# Substitutions in a minibinder against RuvC

The target surface covered by this binder was mostly helical, with a short stretch of loop and strand, and mixed hydrophobic side chains with charged ones. It belonged to the crossover junction endodeoxyribonuclease RuvC of *Methylorubrum extorquens*. The binder had 91 residues and met it with three helices.

Target sequence: MTTDVRILGIDPGLRRTGWGLITARGSKLSYLACGVVTSDGDLPLALRLRELHEGLTRIVTTYTPDEVSVEETFVNKDAQATLKLGHARAVALLVPALAGLPVAEYAANLVKKTVAGNGHAEKVQIQAMVKFLLPKAEFKLADAADALAIAITHASHRGAIALDRRHAVAAGGGPGAARIAAALARLDR

Starting binder: DPTEMILRFLIQRLKKAAEDFLKAVRATDSDDLIEAAVLYLAYNISFIQNSLEELDREAETHPPSEEAKRLARELRRKIEAVKREAKALFQ

Folding the sequences together gives this model.
């Protein structure tokens, strides 16, 4: 019997950081909450980062996620925008790390492929799939929908991450044929 | 149509999972990597089947289009075909 796992997705941004929380029981997903943490654009950078830190810490404390997922930053030609995103992303990684939570990172195109089947999916397609997969989700801002998409992506890939680590540790083998047969039996579920 | 869009997505996801599975199994003799590939395929099929169950529930109150019905039948056939092909690789 698979235990419920609470997954927090974070879509970093200096002005707005989206967050979304789901539970996963195997392949079955349920919505818990979502929202946006904001920072005051009139404040110096250090204080804006403190606001993001405080807001994300409140989310982690309130909802007690088991695993956290964050979107990777893509470097672009706009160095200022890239730097601002990098600052916000650092906070998004640091908060769960300080809470002792495992953090996984996902490229934007992988999130789109996982949620919408197309690495170039439009925002409306992403939001439609998030709403289908999480029917009770109530998001007013795209940032929250994107964060839920990041959490869904983690739910889809977290098993593969665990298997990769088992493979790296389990060099020296066990009864491989039996494990493969057991894995094949899961197809009939 | 939202149902058609979801079904096209699920068909694409199944195709991708099956392709990735075959690529992984063909690239290795490692039992560990083969087990990982099978578990990856199983997770994706389970995800798709759960999504079909949700679409079936929605169909009770919002009847699907004829194209959505065709896509759902196609998806169900492809799921069973992928399962059979995966098992056949291991006798």
């Amino acid at each position: 019997m698979t235990t419920d796992v609470r997954i927090l997705g974070i879509d970093p941004g200096l002005r707005r950081t989206g967050w979304g929380l789901i539970t996963a029981r195997g392949s079955k997903l349920s919505y818990l909450a979502c929202g946006v943490v904001t920072s005051d654009g009139d404040l110096p950078l250090a204080l804006r980062l403190r606001e993001l830190h405080e807001g994300l810490t409140r989310i982690v404390t309130t909802y007690t996620p088991d695993e956290v997922s964050v979107e990777e930053t893509f470097v672009n030609k706009d160095a200022q925008a890239t730097l601002k995103l990098g600052h916000a992303r650092a906070v998004a990684l640091l908060v769960p790390a300080l809470a002792g939570l495992p953090v996984a990172e996902y490229a934007a195109n992988l999130v789109k492929k996982t949620v919408a089947g197309n690495g170039h999916a439009e925002k409306v397609q992403i939001q439609a799939m998030v709403k289908f997969l999480l029917p009770k989700a109530e998001f007013k801002l795209a940032d929250a929908a994107d964060a839920l998409a990041i959490a869904i992506t983690h739910a889809s890939h977290r098993g593969a991450i665990a298997l990769d680590r088992r493979h790296a540790v389990a060099a020296g083998g066990g009864p491989g044929a039996a494990r493969i047969a057991a894995a094949l039996a899961r197809l009939d579920r | 149509d939202p149902t058609e869009m979801i079904l096209r997505f699920l068909i694409q996801r199944l195709k991708k999972a099956a392709e990735d599975f075959l690529k992984a199994v063909r690239a290795t003799d490692s039992d560990d990597l083969i087990e990982a590939a099978v578990l990856y395929l199983a997770y994706n099929i389970s995800f798709i089947q759960n999504s079909l169950e949700e679409l079936d529930r929605e169909a009770e109150t919002h009847p699907p289009s004829e194209e959505a019905k065709r896509l759902a039948r196609e998806l169900r056939r492809k799921i069973e075909a992928v399962k059979r092909e995966a098992k056949a690789l291991f006798q």

All structures and all gains or losses in binding were computed, and none was checked by experiment. Each mutant was made from, and compared with, the best design up to that point, called the template. Substituted positions always belong to the binder.

## p.Phe47Thr

Phe47, in helix 2, rested against RuvC Leu133. With threonine there, the mutant was predicted to bind worse, and the start remained the template. Its placement could not be modelled reliably, so the reason is uncertain, but a small polar side chain probably covers leucine poorly.

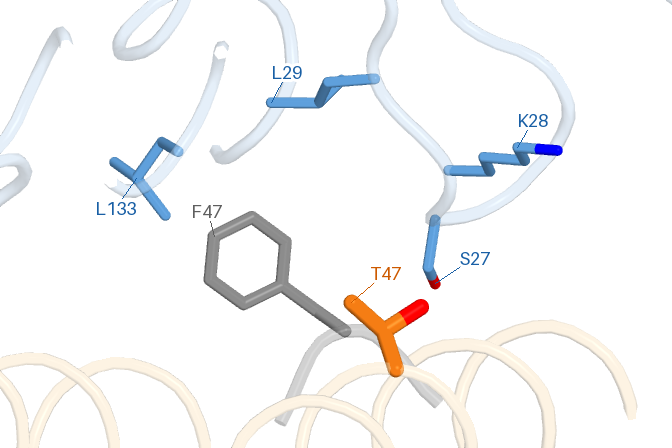
The p.Phe47Thr site, with the old side chain in gray, the new one in orange, and RuvC Ser27, Lys28, Leu29 and Leu133 in blue. Only one of the repeated predictions is pictured each time, with dashes for its possible hydrogen bonds; the discussion ignores those that don't recur across predictions.

## p.Phe9Ile

In helix 1, Phe9 contacted target residues Thr114, Val115, Ala116, Gly117 and Met129. Predicted affinity was far higher with isoleucine, and this mutant became the template. Ile9 retained only Ala116 and Met129, while binder Met5 reached RuvC Gln125 and binder Gln12 reached RuvC Gly117. The smaller hydrophobic side chain may have let the helix settle more closely.

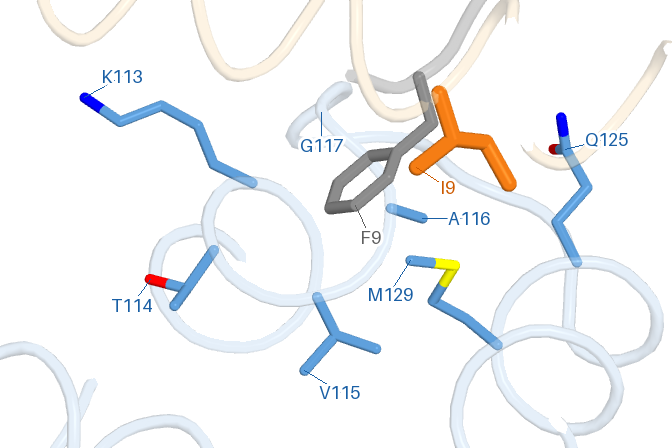
The p.Phe9Ile site beside RuvC Lys113 through Gly117, Gln125 and Met129.

## p.Glu35Trp

Glu35, in helix 2, formed salt bridges with RuvC Arg166 and Arg179 and a hydrogen bond to His167. The tryptophan mutant underperformed in silico and was dropped. Its ring lay against target Leu163, Arg166, Arg179 and Ile180, but the polar bonds were gone, as were some contacts elsewhere. Added packing apparently could not replace a negative charge between arginines.

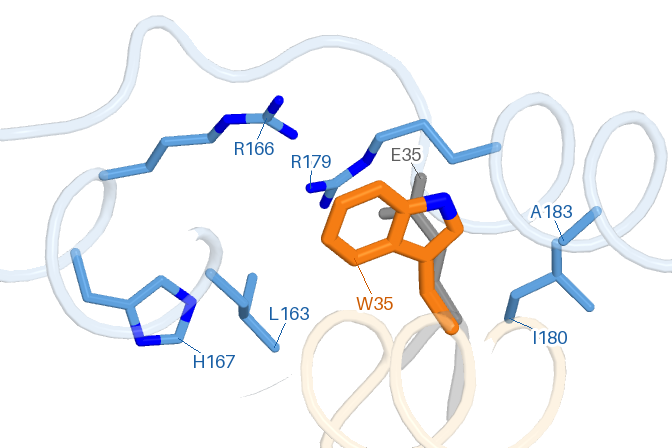
RuvC Leu163, Arg166, His167, Arg179 and Ile180 around p.Glu35Trp.

## p.Leu10Ser

Leu10, in helix 1, leaned on RuvC Met129. Serine made a poorer predicted binder, so leucine stayed. Ser10 only grazed the methionine, suggesting that hydrophobic cover mattered here.

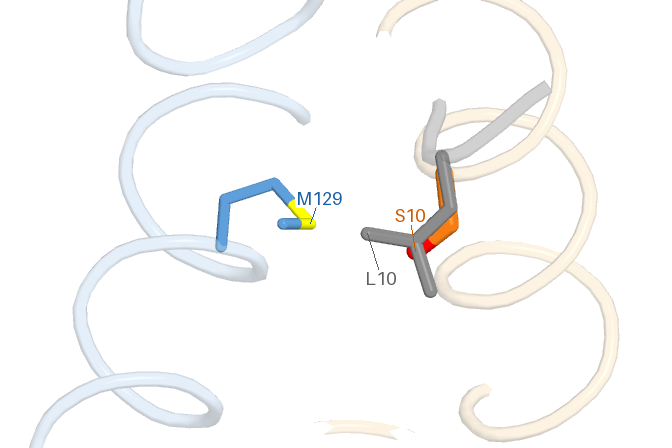
The p.Leu10Ser substitution next to RuvC Met129.

## p.Lys16Asn

Lys16, further along helix 1, lay against RuvC Lys113. The predicted effect of asparagine was strongly positive, and it joined Ile9 in the template. Asn16 preserved that contact and added a hydrogen bond to the backbone of target Gly117. Both the new bond and relief of repulsion between the lysines could have contributed.

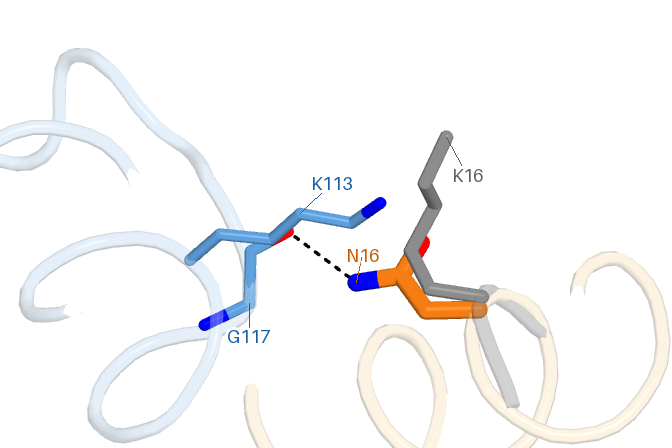
RuvC Lys113 and Gly117 beside p.Lys16Asn.

## p.Leu55Asp

Leu55, in helix 2, touched RuvC Phe132. Predicted affinity was lower with aspartate, which was not kept. Asp55 had no stable target contact, and neighboring binder Glu54 also lost touch with Phe132. A short, charged side chain was probably a poor partner for the aromatic ring.

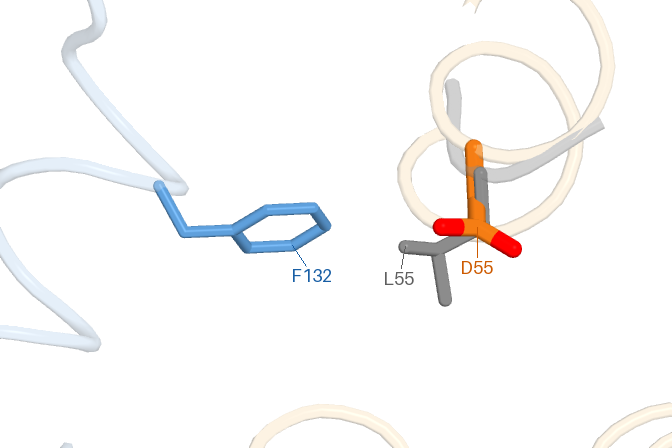
The p.Leu55Asp site with RuvC Phe132.

## p.Tyr40Gln

Tyr40, in helix 2, made no consistent contact with the target. The glutamine mutant was predicted to bind better and became the template, retaining Ile9 and Asn16. Gln40 formed a hydrogen bond to the backbone of RuvC Ser156. Its flexible amide seemingly reached a partner that the rigid tyrosine could not.

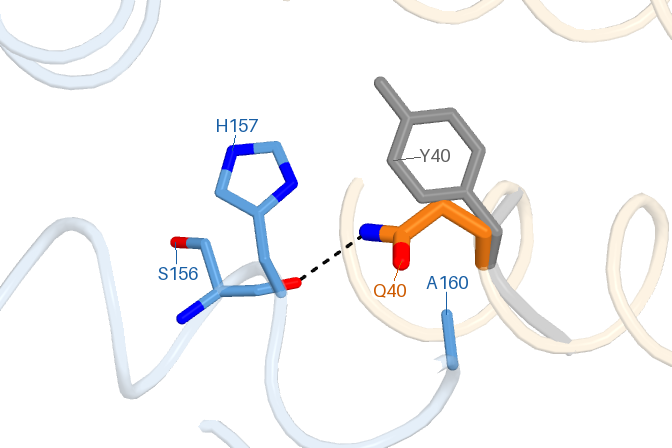
RuvC Ser156, His157 and Ala160 near p.Tyr40Gln.

## p.Val38Ile

Val38, in helix 2, sat against RuvC Ala183 and Leu184. Isoleucine left predicted affinity about the same, and the template was unchanged. Ile38 touched the same residues, so its extra carbon appeared to add little.

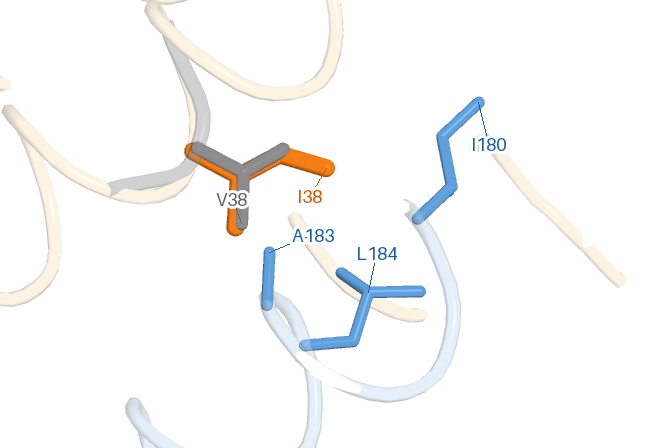
The p.Val38Ile site with RuvC Ile180, Ala183 and Leu184.

## p.Glu58Asp

Glu58, in helix 2, only brushed RuvC Phe132. The predicted effect of aspartate was neutral, and it was not adopted. Asp58 made no lasting target contact, but there had probably been little to lose at this fringe position.

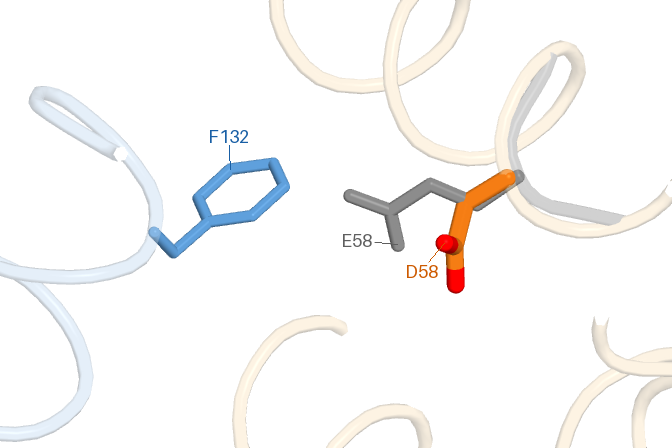
RuvC Phe132 and the p.Glu58Asp substitution.

## p.Asp31Ala

Asp31, early in helix 2, contacted RuvC Gly176 and Ile180. The alanine mutant roughly matched the template in silico and did not replace it. Ala31 retained only the Gly176 contact, implying that neither the charge nor the touch on Ile180 contributed much.

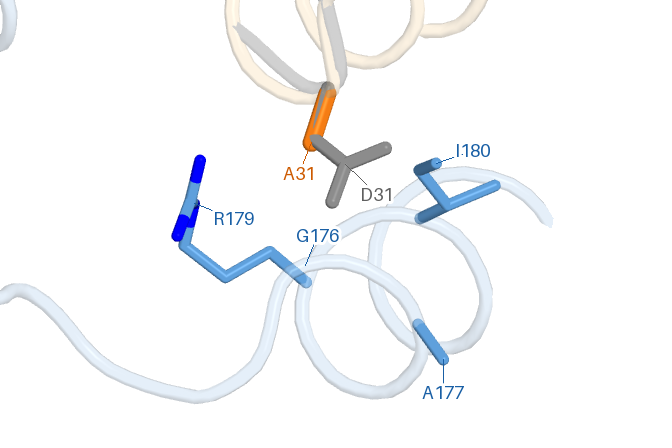
The p.Asp31Ala site beside RuvC Gly176, Ala177, Arg179 and Ile180.

## p.Asp31Leu

The same Asp31, against target Gly176 and Ile180, was next changed to leucine. Predicted binding hardly moved, and aspartate stayed. Leu31 also touched only Gly176. Together with alanine, this suggested a position tolerant of different sizes and polarities.

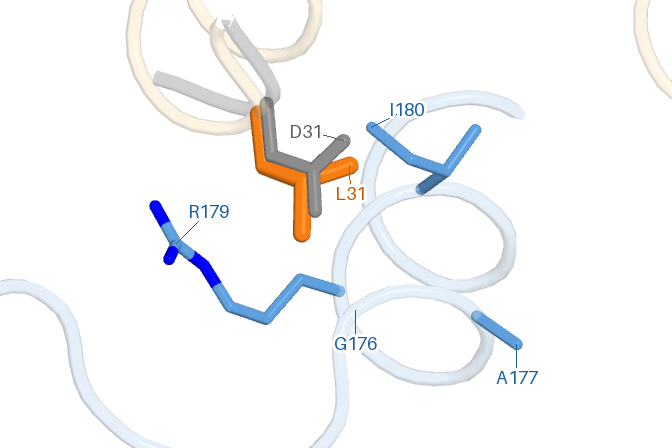
RuvC Gly176, Ala177, Arg179 and Ile180 around p.Asp31Leu.

## p.Ala86Ile

Ala86, in helix 3, was just within reach of RuvC Leu184 and Leu187. Isoleucine gave a comparable predicted binder and was not carried forward. Ile86 made firmer contact with Leu187, and the contacts do not explain why this brought no benefit.

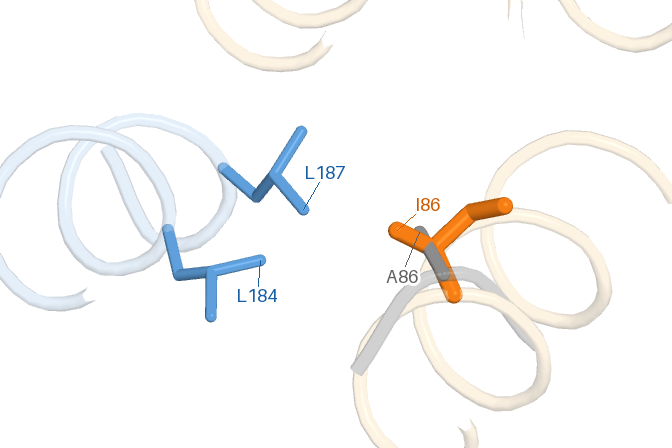
The p.Ala86Ile substitution with RuvC Leu184 and Leu187.

## p.Arg13Gly

Arg13, in helix 1, formed hydrogen bonds to RuvC Ser156 and the backbone of Thr114. With glycine, predicted affinity was essentially unchanged, and the template kept arginine. Gly13 had no stable target contact, though binder Ala36 gained one with RuvC Leu163. The lost bonds may have been worth little more than the cost of ordering and desolvating an arginine.

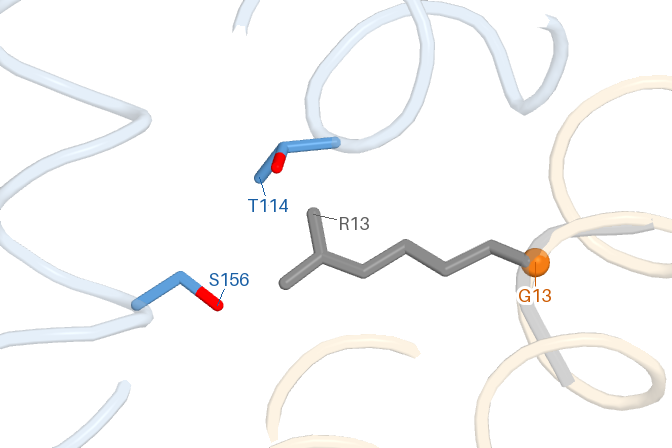
RuvC Thr114 and Ser156 near p.Arg13Gly.

## p.Asn50Leu

Asn50, in helix 2, formed a hydrogen bond to RuvC Ser27 and touched Lys28. The leucine mutant was predicted to bind about as well, leaving the template in place. Leu50 lay against both residues, and a backbone hydrogen bond appeared between binder Tyr43 and target Ser27. These contacts may have offset the lost bond.

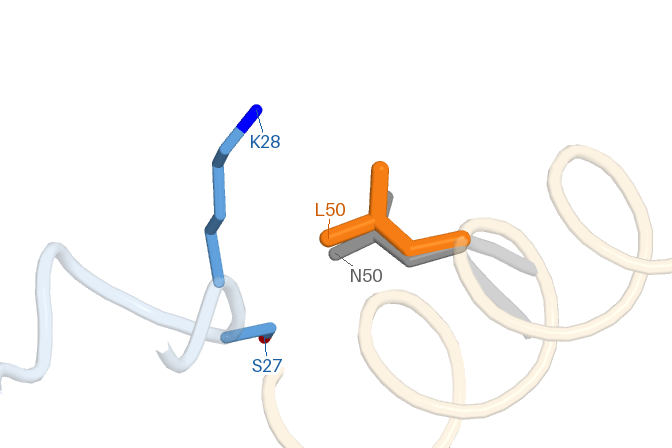
The p.Asn50Leu site with RuvC Ser27 and Lys28.

## p.Ile6Trp

Ile6, in helix 1, nestled against RuvC Met129 and Phe132. Tryptophan produced a far poorer predicted binder and was discarded. Trp6 touched only Phe132, while binder Met5 lost target Gln125 and binder Glu54 lost target Phe132. The bulky ring probably disturbed the fit of both helices on this patch.

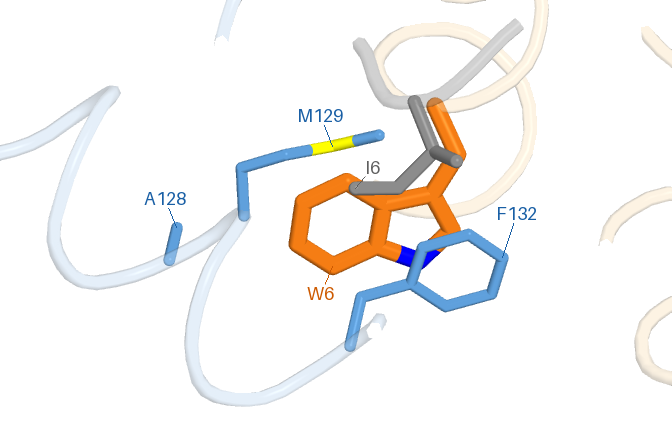
RuvC Ala128, Met129 and Phe132 around p.Ile6Trp.

## p.Glu35Asp

In this template, Glu35 touched RuvC Leu163 and formed salt bridges with Arg166 and Arg179. Aspartate performed similarly in silico, and glutamate was retained. Asp35 lost the bridges and only skimmed target Arg179 and Ala183, while binder Ala36 and Leu39 gained contacts with RuvC Leu163 and Arg186, respectively. The bridges themselves therefore seemed dispensable, and tryptophan may have suffered from its bulk, its lack of charge or both.

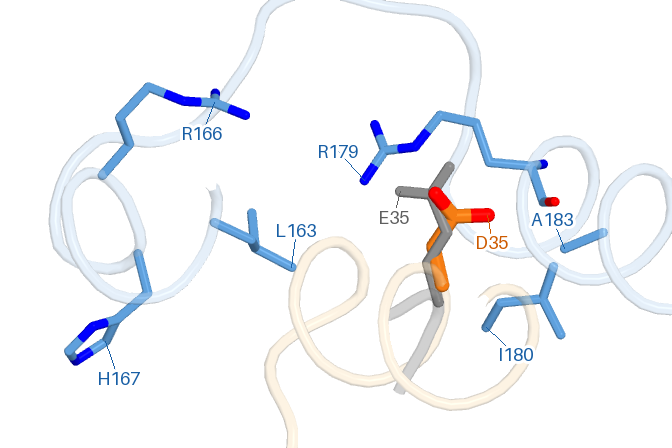
The p.Glu35Asp site among RuvC Leu163, Arg166, Arg179 and Ala183.

## The final design: p.Phe9Ile/p.Lys16Asn/p.Tyr40Gln

The best design of the series carried these three substitutions. It was predicted to bind far better than the start, and its interface was modelled with confidence.

Final binder: DPTEMILRILIQRLKNAAEDFLKAVRATDSDDLIEAAVLQLAYNISFIQNSLEELDREAETHPPSEEAKRLARELRRKIEAVKREAKALFQ

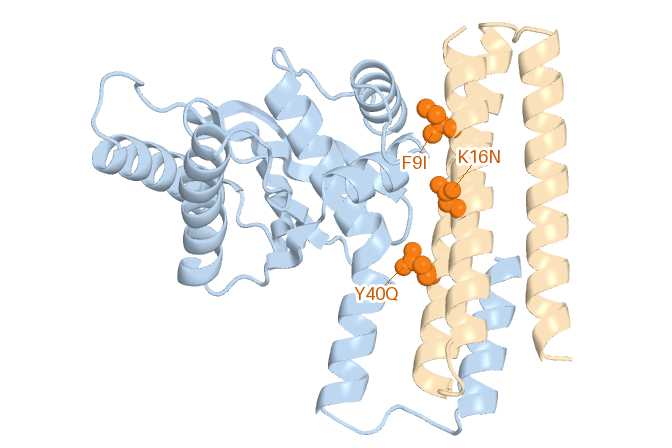
The whole final complex, with RuvC in pale blue, the binder in pale orange and the side chains of p.Phe9Ile/p.Lys16Asn/p.Tyr40Gln as orange spheres.

## What RuvC wants from a binder

The predictions favored well-fitted hydrophobic side chains over target Met129, Phe132 and Leu133: isoleucine at binder positions 6 and 9, leucine at 10 and 55 and, with less structural support, phenylalanine at 47. They disfavored the aromatic residues tried at 6 and 9, and the small polar or charged ones at 10, 47 and 55.

Where target backbone was accessible, the predictions favored neutral amides, with Asn16 reaching RuvC Gly117 and Gln40 reaching RuvC Ser156. A lysine at binder position 16, facing target Lys113, appeared best avoided. Near RuvC Arg166 and Arg179, either acidic residue suited position 35 better than tryptophan.

Binder positions 13, 31, 38, 50, 58 and 86 tolerated the substitutions tried without a predicted gain. Other modelled contacts, including binder Asp20 with RuvC Lys113, binder Tyr43 with RuvC Ala155 and Ser156, and binder Phe90 with RuvC Ile180 and Leu184, were never probed by substitution, so their importance remained unknown.